# Fitting an antibody Fv to a Rickettsia WGR domain

The surface this binder covers is a sheet of strands and its adjoining loops on a WGR domain-containing protein from Rickettsia. It mixes aromatic and aliphatic side chains with polar and charged ones.

Target sequence: MAYYWTKDHKYYRLTTQDNLFGTTDLICSWGTLYSNQGNYKVIHCNSQYEIDTHIKRITKIRKARGYILIHTNKA

Starting Fv: VH: QVQLVQSGAEVKKPGASVKVSCKASGYTFTYYDIHWVRQAPGQGLEWMGWIIPSSGKTNYAQKVQGRVTMTADTSTSTAYMDLRSLRSDDTAVYYCARGIYFLGFDVWGQGTTVTVSS VL: DIVMTQTPLSLSVTPGQPASISCKSSQSLLKYNINRYLYWYLQKPGQPPQLLIYEASNRFSGVPDRFSGSGSGTDFTLKISRVEAEDVGIYYCMQNFQLPFTFGQGTKVEIK

Predicted structure:
């Protein structure tokens, strides 16, 4: 699962990654388009409810900051 | 449907210039970037540069730096690539492609053949 | 510049058999242990390239599931589980990890 937002020359990317404990990490990364320079953070989630809650919160923040959702990959 | 339609084939002499157009339709032109990629006869793909239509900012591959100008007209949803001081090794098919960083180039134009011969 | 090296450069496949194409980059294309700046394109005869795989392993919309991408860091693979006649053409890998963006030399796939 992945979410991709852009605003002008900036991006924000959110992906999910399963860990060895059977739970899910949300990996958020951001930076300037066409640059490999940027930052990231990991949000550890213990349930689908936590995953969905963080996705809603991040989506609301991105929209409020003027980002557009350019692509999502929901398998 | 999303499409990019390019201008027709060009035959040029060394030292001339060529300007290829790329008209976009079916999407919001300013949400994606336009890349130019060329392919010499029997050869692979070579990235030439990109333009960000909303700002007009560009980045050019070093090999064509100083000879290329890429522009975009947001009122007509059309991108242009102007290549000057043509040489015989500029003979290629020139593609425009829509892209946004992490998706790569998801839509391509049909290509424009530019032939440079004396 | 990041050099992209494809092997083999040519591949002749019996219909229905698998095919595998390797792409190696001269430096890692991995960011944050997850971001893979590697893409696969197919150029069918007489056509522009078309996107098959983005970020190493994601099939683009409409791409058959017989195509799969894998790999990370410097070593990437495109697999075709059962080659069909419509799969003939030249396959290119590309990196967009850093400018200038660069393609592999191409792998020509044909039916024997």
């Amino acid at each position: 699962m992945a979410y991709y937002w852009t605003k002008d020359h900036k991006y924000y990317r959110l992906t999910t990654q399963d860990n060895l404990f059977g739970t899910t990490d949300l990996i958020c990364s951001w930076g300037t388009l066409y640059s490999n320079q940027g930052n990231y953070k990991v949000i550890h989630c213990n349930s689908q409810y936590e995953i969905d809650t963080h996705i809603k919160r991040i989506t609301k923040i991105r929209k409020a900051r003027g980002y557009i959702l350019i692509h999502t990959n929901k398998a | 449907q999303v499409q990019l339609v390019q201008s027709g084939a060009e035959v040029k002499k060394p030292g001339a210039s060529v300007k290829v157009s790329c008209k976009a339709s079916g999407y919001t032109f300013t949400y994606y970037d336009i890349h130019w990629v060329r392919q010499a006869p029997g050869q692979g793909l070579e990235w030439m540069g990109w333009i960000i239509p909303s700002s007009g900012k560009t980045n050019y591959a070093q090999k064509v730096q100083g000879r290329v100008t890429m522009t975009a007209d947001t009122s007509t949803s059309t991108a242009y690539m102007d290549l000057r001081s043509l040489r015989s090794d500029d003979t290629a098919v020139y593609y425009c492609a829509r892209g946004i960083y992490f998706l790569g180039f998801d839509v391509w134009g049909q290509g424009t053949t530019v032939t440079v011969s004396s | 510049d990041i050099v992209m090296t494809q092997t083999p450069l040519s591949l002749s496949v019996t219909p229905g058999q698998p095919a595998s194409i390797s792409c190696k980059s001269s430096q890692s294309l991995l960011k944050y242990n997850i971001n893979r700046y590697l893409y696969w394109y197919l150029q069918k005869p007489g056509q522009p390239p078309q996107l098959l795989i983005y970020e190493a392993s994601n099939r683009f919309s409409g791409v058959p599931d017989r195509f799969s991408g894998s790999g990370s860091g410097t070593d990437f693979t495109l697999k075709i589980s059962r080659v069909e006649a419509e799969d003939v053409g030249i396959y290119y890998c590309m990196q967009n990890f850093q400018l200038p963006f660069t393609f592999g030399q191409g792998t020509k796939v044909e039916i024997k």

Binder residues carry H: for the heavy chain or L: for the light, and target residues have no prefix. Numbering is sequential along each chain. All structures and outcomes here are computed predictions, plausible but untested by measurement.

## Candidate 1: I to V at position L:34

L:I34, in CDR-L1, rests against the target's I27. Shortening it to valine leaves the predicted interaction essentially undisturbed. Valine still reaches I27, so the extra carbon seems dispensable. The starting design stays.

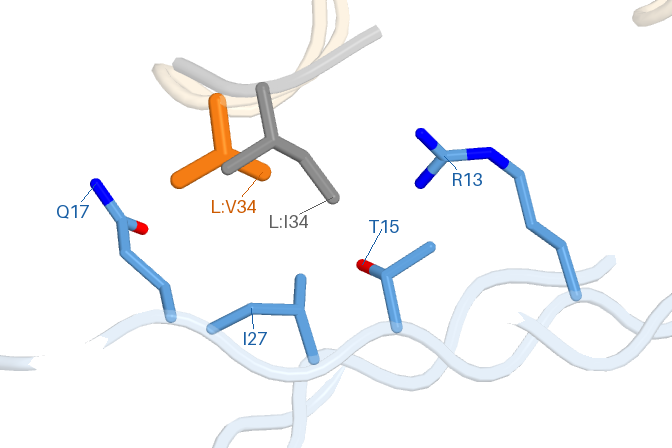
I to V at L:34 near T15 and I27, with the old side chain gray, the new one orange and target residues blue. Here and below, any dashes link polar atoms that lie close in one sampled model; the text counts only contacts that most of the models share.

## Candidate 2: Y to P at position H:101, K to I at position L:31

H:Y101, in CDR-H3, touches Y11, L33 and Y34 and hydrogen-bonds to the S35 backbone. L:K31, in CDR-L1, bonds to the N36 backbone. Carrying both replacements, the binder is probably weaker than the best design so far, and neither is kept. Proline retains only L33, and isoleucine touches N36 without bonding. Either loss could be responsible.

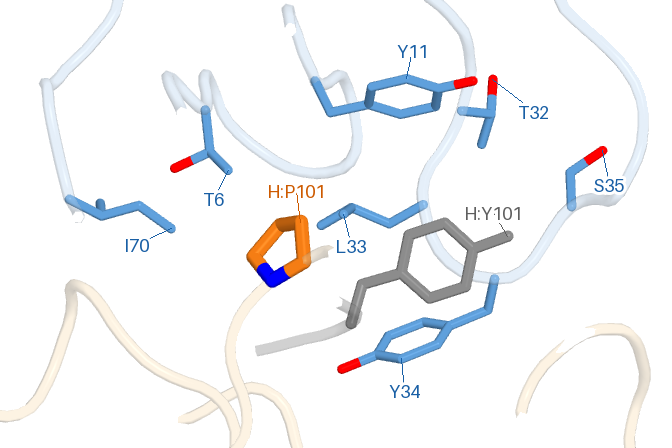
Y to P at H:101, with Y11, L33, Y34 and S35.

## Candidate 3: I to M at position H:100

H:I100, in CDR-H3, lies against T6 and L33. With methionine, binding is expected to be largely unaffected, so isoleucine stays. Methionine adds I70 while H:F102 loses it, perhaps an even trade.

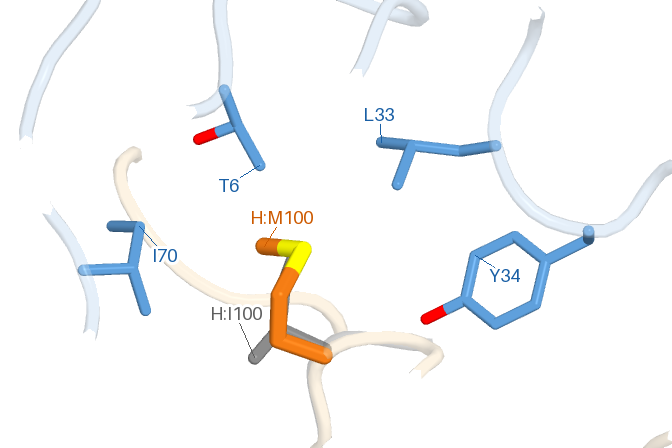
I to M at H:100, beside T6, L33 and I70.

## Candidate 4: N to Y at position L:35

L:N35, in CDR-L1, touches and hydrogen-bonds to R13. The predicted outcome for tyrosine is a gain of affinity, making this the best design so far. Tyrosine spans R13, I27 and S29 and bonds to T15, while L:Y37 gains a bond to R13. The broad ring probably covers strand surface that asparagine leaves open.

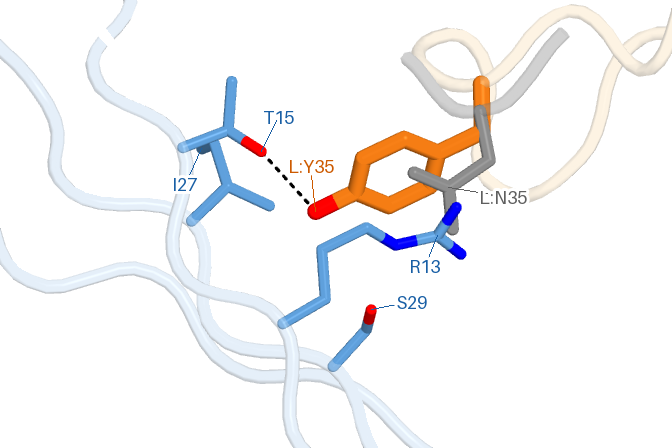
N to Y at L:35, with R13, T15, I27 and S29.

## Candidate 5: K to P at position L:31, Y to N at position L:35

Here L:K31 only grazes S35, N36 and Q37, while L:Y35 covers its strand patch. As for this pair, the binder is predicted to hold more loosely, and both replacements are dropped. Proline makes no lasting contact, asparagine bonds to Y11 and S29, and L:Y32 loses its bonds to the target backbone. The missing ring or a constrained loop may be the cause.

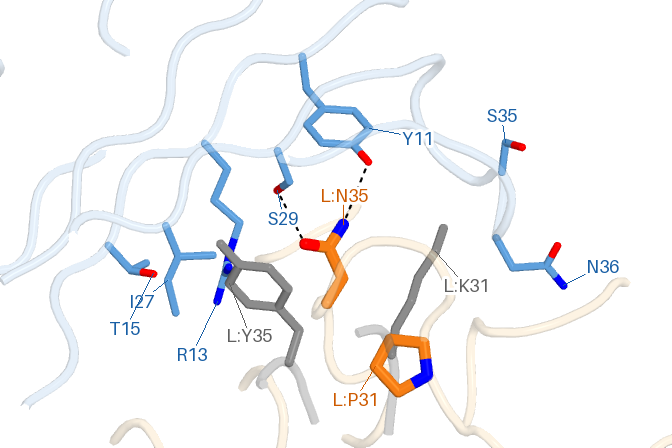
Y to N at L:35 and K to P at L:31, with Y11, R13, S29 and N36.

## Candidate 6: Y to H at position H:101

H:Y101 sits against Y11, L33 and Y34. With histidine introduced, modelled affinity falls, so tyrosine stays. Histidine keeps L33 and Y34 but misses Y11, and neighbouring H:F102 loses T6 and I70. Proline also missed Y11, suggesting that tyrosine's reach matters.

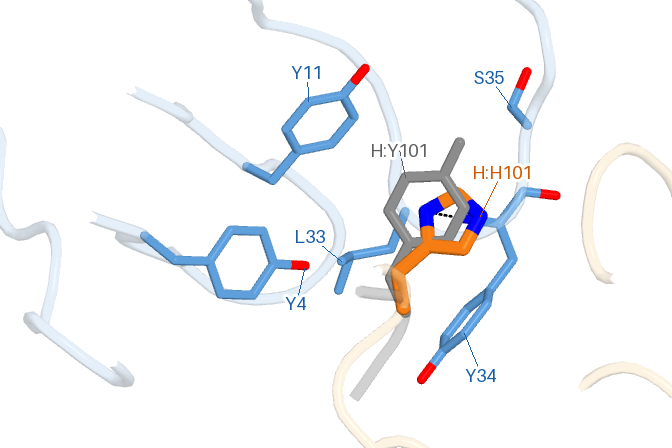
Y to H at H:101, near Y11, L33 and Y34.

## Candidate 7: F to Y at position H:102, Y to N at position L:35

H:F102, in CDR-H3, contacts Y4, T6 and I70, while L:Y35 engages R13, T15, I27 and S29. Due to these replacements, the predicted interaction is severely undermined, and they are discarded. The binder cannot be placed reliably on the target, so contacts offer no explanation.

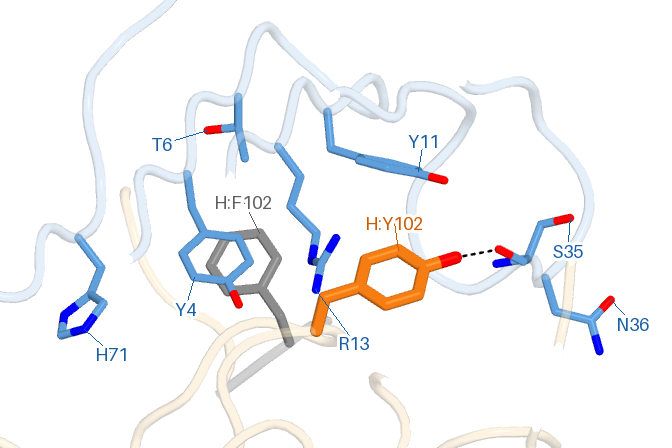
F to Y at H:102, with Y4, T6, Y11 and R13.

## Candidate 8: Y to I at position H:31

H:Y31, in CDR-H1, leans on I68 and I70. Carrying isoleucine, the binder probably binds much like the best design so far, which stands. Both contacts survive, so a nonpolar surface may be all this spot needs.

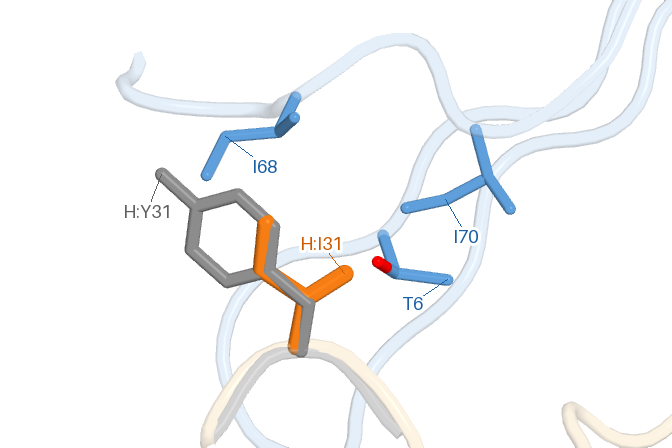
Y to I at H:31, beside I68 and I70.

## Candidate 9: K to R at position H:57, I to V at position L:34

H:K57, in CDR-H2, has no consistent contact at this stage, and L:I34 touches I27. In this variant, binding is predicted to be favoured, and both replacements carry forward. Arginine rests on H9, valine keeps I27, and L:Y32 and L:F97 gain packing on S29 and N36 respectively, although H:S55 loses its H9 bond. Valine alone was neutral earlier, which hints at arginine or the combination, but the surrounding design has since changed.

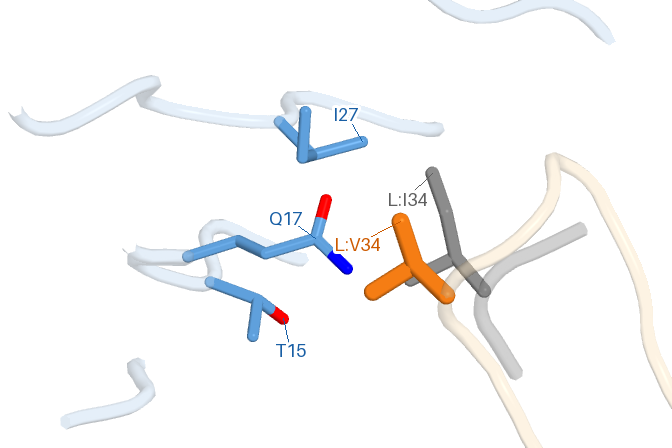
I to V at L:34, with T15, Q17 and I27.

## Candidate 10: L to D at position H:103

H:L103, in CDR-H3, lies against H71. For aspartate, the prediction is a loss of affinity, so leucine remains. Aspartate hydrogen-bonds to H71, but that probably fails to repay the lost packing and the cost of stripping water from a charge.

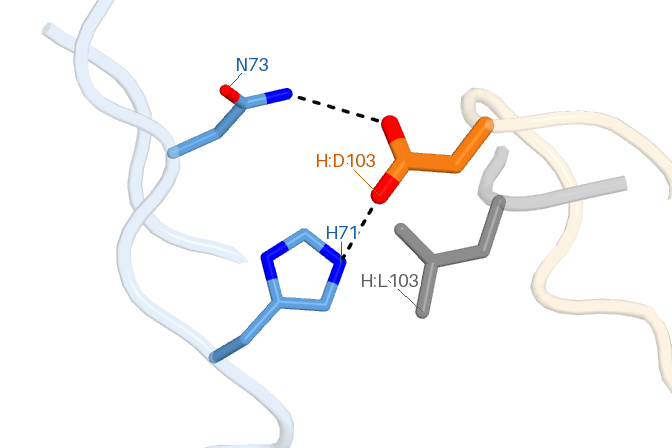
L to D at H:103, near H71 and N73.

## Candidate 11: R to L at position H:57

H:R57 touches the target's H9. As for leucine here, it is expected to bind about as well, and arginine is retained. Leucine finds no stable partner and L:F97 loses its packing on N36, so those contacts do not readily explain candidate 9's gain.

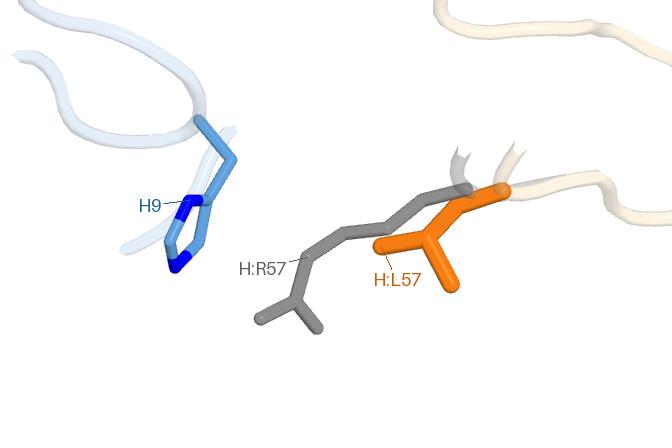
R to L at H:57, beside the target's H9.

## Candidate 12: H to W at position H:35, Y to Q at position L:37

H:H35, in CDR-H1, touches and hydrogen-bonds to Y34. L:Y37, in CDR-L1, has no persistent contact in this comparison. With both replacements introduced, computed affinity falls sharply, and neither is kept. Tryptophan still engages Y34 and glutamine bonds to R13, but CDR-L1 loses bonds to the N36 and N39 backbones. Tryptophan's bulk may shift the binder, or the missing tyrosine may leave that loop unsupported.

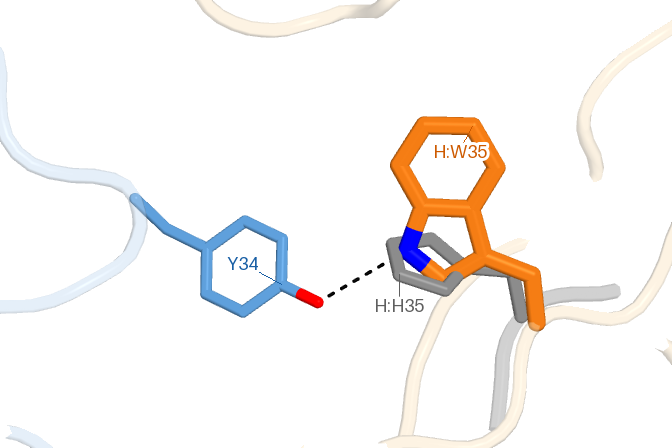
H to W at H:35, next to Y34.

## Candidate 13: S to R at position H:54, K to Q at position L:31

H:S54, in CDR-H2, hydrogen-bonds to D8, and L:K31 to the N36 backbone. Due to this pair, the modelled interaction is reinforced, and it becomes the best design so far. Arginine lies along D8 and bonds to its backbone, while glutamine preserves the N36 bond. A longer, positive side chain plausibly suits acidic D8, though neither replacement is tested alone.

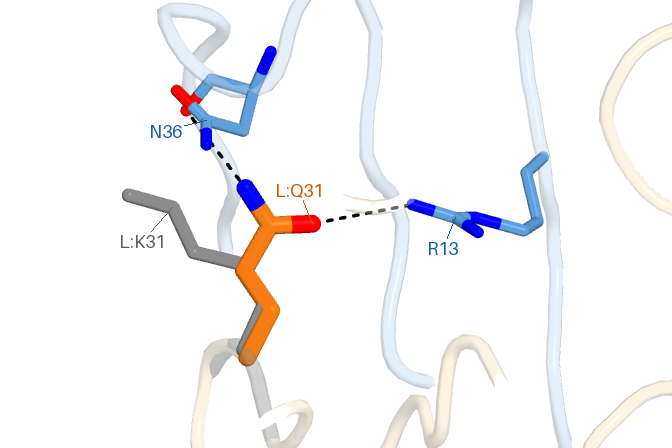
K to Q at L:31, with R13 and N36.

## Candidate 14: Y to H at position L:32, Y to N at position L:35

L:Y32, in CDR-L1, touches S29, N39 and Y40 and bonds to the G38 and N39 backbones. L:Y35 covers R13, T15, I27 and S29. Carrying both replacements, the binder is probably far weaker, so the tyrosines stay. Histidine loses S29 and the N39 bond, and asparagine reaches only R13. Together, the smaller side chains likely uncover too much of the sheet.

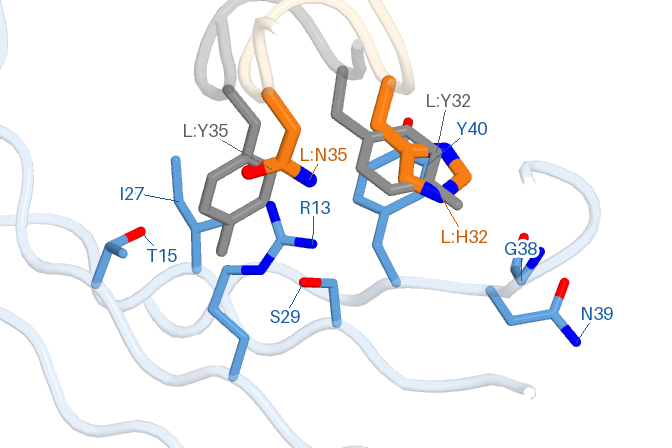
Y to H at L:32 and Y to N at L:35, with R13, I27, S29, N39 and Y40.

## Candidate 15: Y to A at position L:37

L:Y37 now hydrogen-bonds to R13. In the alanine variant, binding is predicted to be strongly disfavoured, and tyrosine is kept. Alanine has no lasting contact, L:Q31 loses its N36 bond, and L:Y32 trades N39 for other contacts. The ring probably braces CDR-L1, which would also fit candidate 12, where glutamine bonded to R13 yet the loop lost backbone bonds.

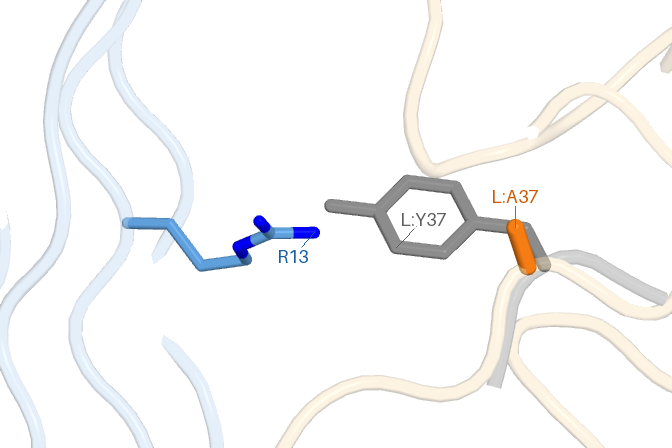
Y to A at L:37, near R13.

## Candidate 16: V to F at position L:34, F to Q at position L:97

L:V34 touches T15 and I27. L:F97, in CDR-L3, rests on N36 and bonds to it through its own backbone. The predicted outcome is a loss of affinity, so both replacements are dropped. Phenylalanine reaches Q17, I27, Y40 and V42, but L:Q97 loses contact and L:Q31 loses its N36 bond. Releasing N36 may outweigh the added packing.

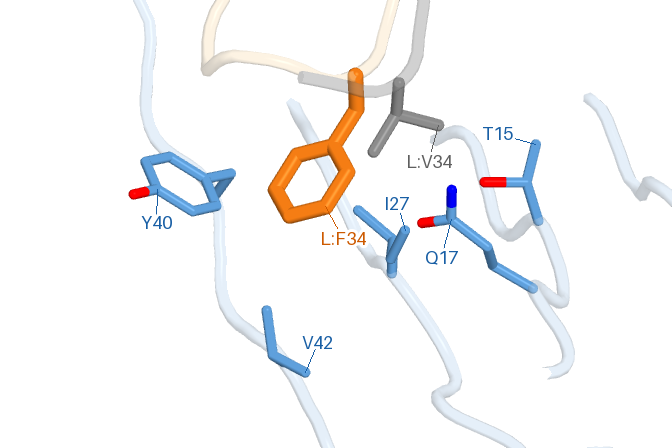
V to F at L:34, with Q17, I27, Y40 and V42.

## The final design and what this target wants

The overall best is candidate 13, predicted to bind far better than the start. It carries N to Y at position L:35, K to R at H:57, I to V at L:34, S to R at H:54 and K to Q at L:31.

Final Fv: VH: QVQLVQSGAEVKKPGASVKVSCKASGYTFTYYDIHWVRQAPGQGLEWMGWIIPRSGRTNYAQKVQGRVTMTADTSTSTAYMDLRSLRSDDTAVYYCARGIYFLGFDVWGQGTTVTVSS VL: DIVMTQTPLSLSVTPGQPASISCKSSQSLLQYNVYRYLYWYLQKPGQPPQLLIYEASNRFSGVPDRFSGSGSGTDFTLKISRVEAEDVGIYYCMQNFQLPFTFGQGTKVEIK

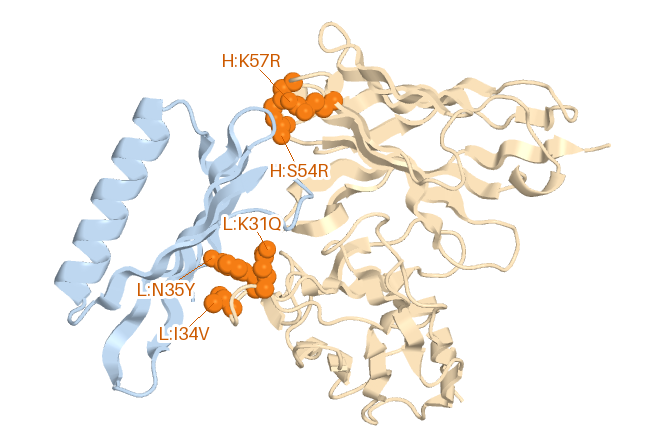
The final complex, with the target pale blue, the binder pale orange and side chains that differ from the start as orange spheres.

The predictions favour tyrosines that combine packing with hydrogen bonds: L:35 across the strands, L:37 beside R13 and H:101 against Y11, L33 and Y34. They also prefer leucine to aspartate at H:103, against H71.

With less certainty, because the replacements came in pairs, they favour keeping L:Y32, L:F97, H:H35 and H:F102, and combining arginine at H:54 with glutamine at L:31. Positions H:31, H:100 and L:34 tolerate the nonpolar alternatives tried singly, and H:57 accepts leucine for arginine.

The predictions argue against shrinking the central tyrosines and against changes that loosen the light chain's hold on the target from N36 to N39, even when new contacts appear elsewhere.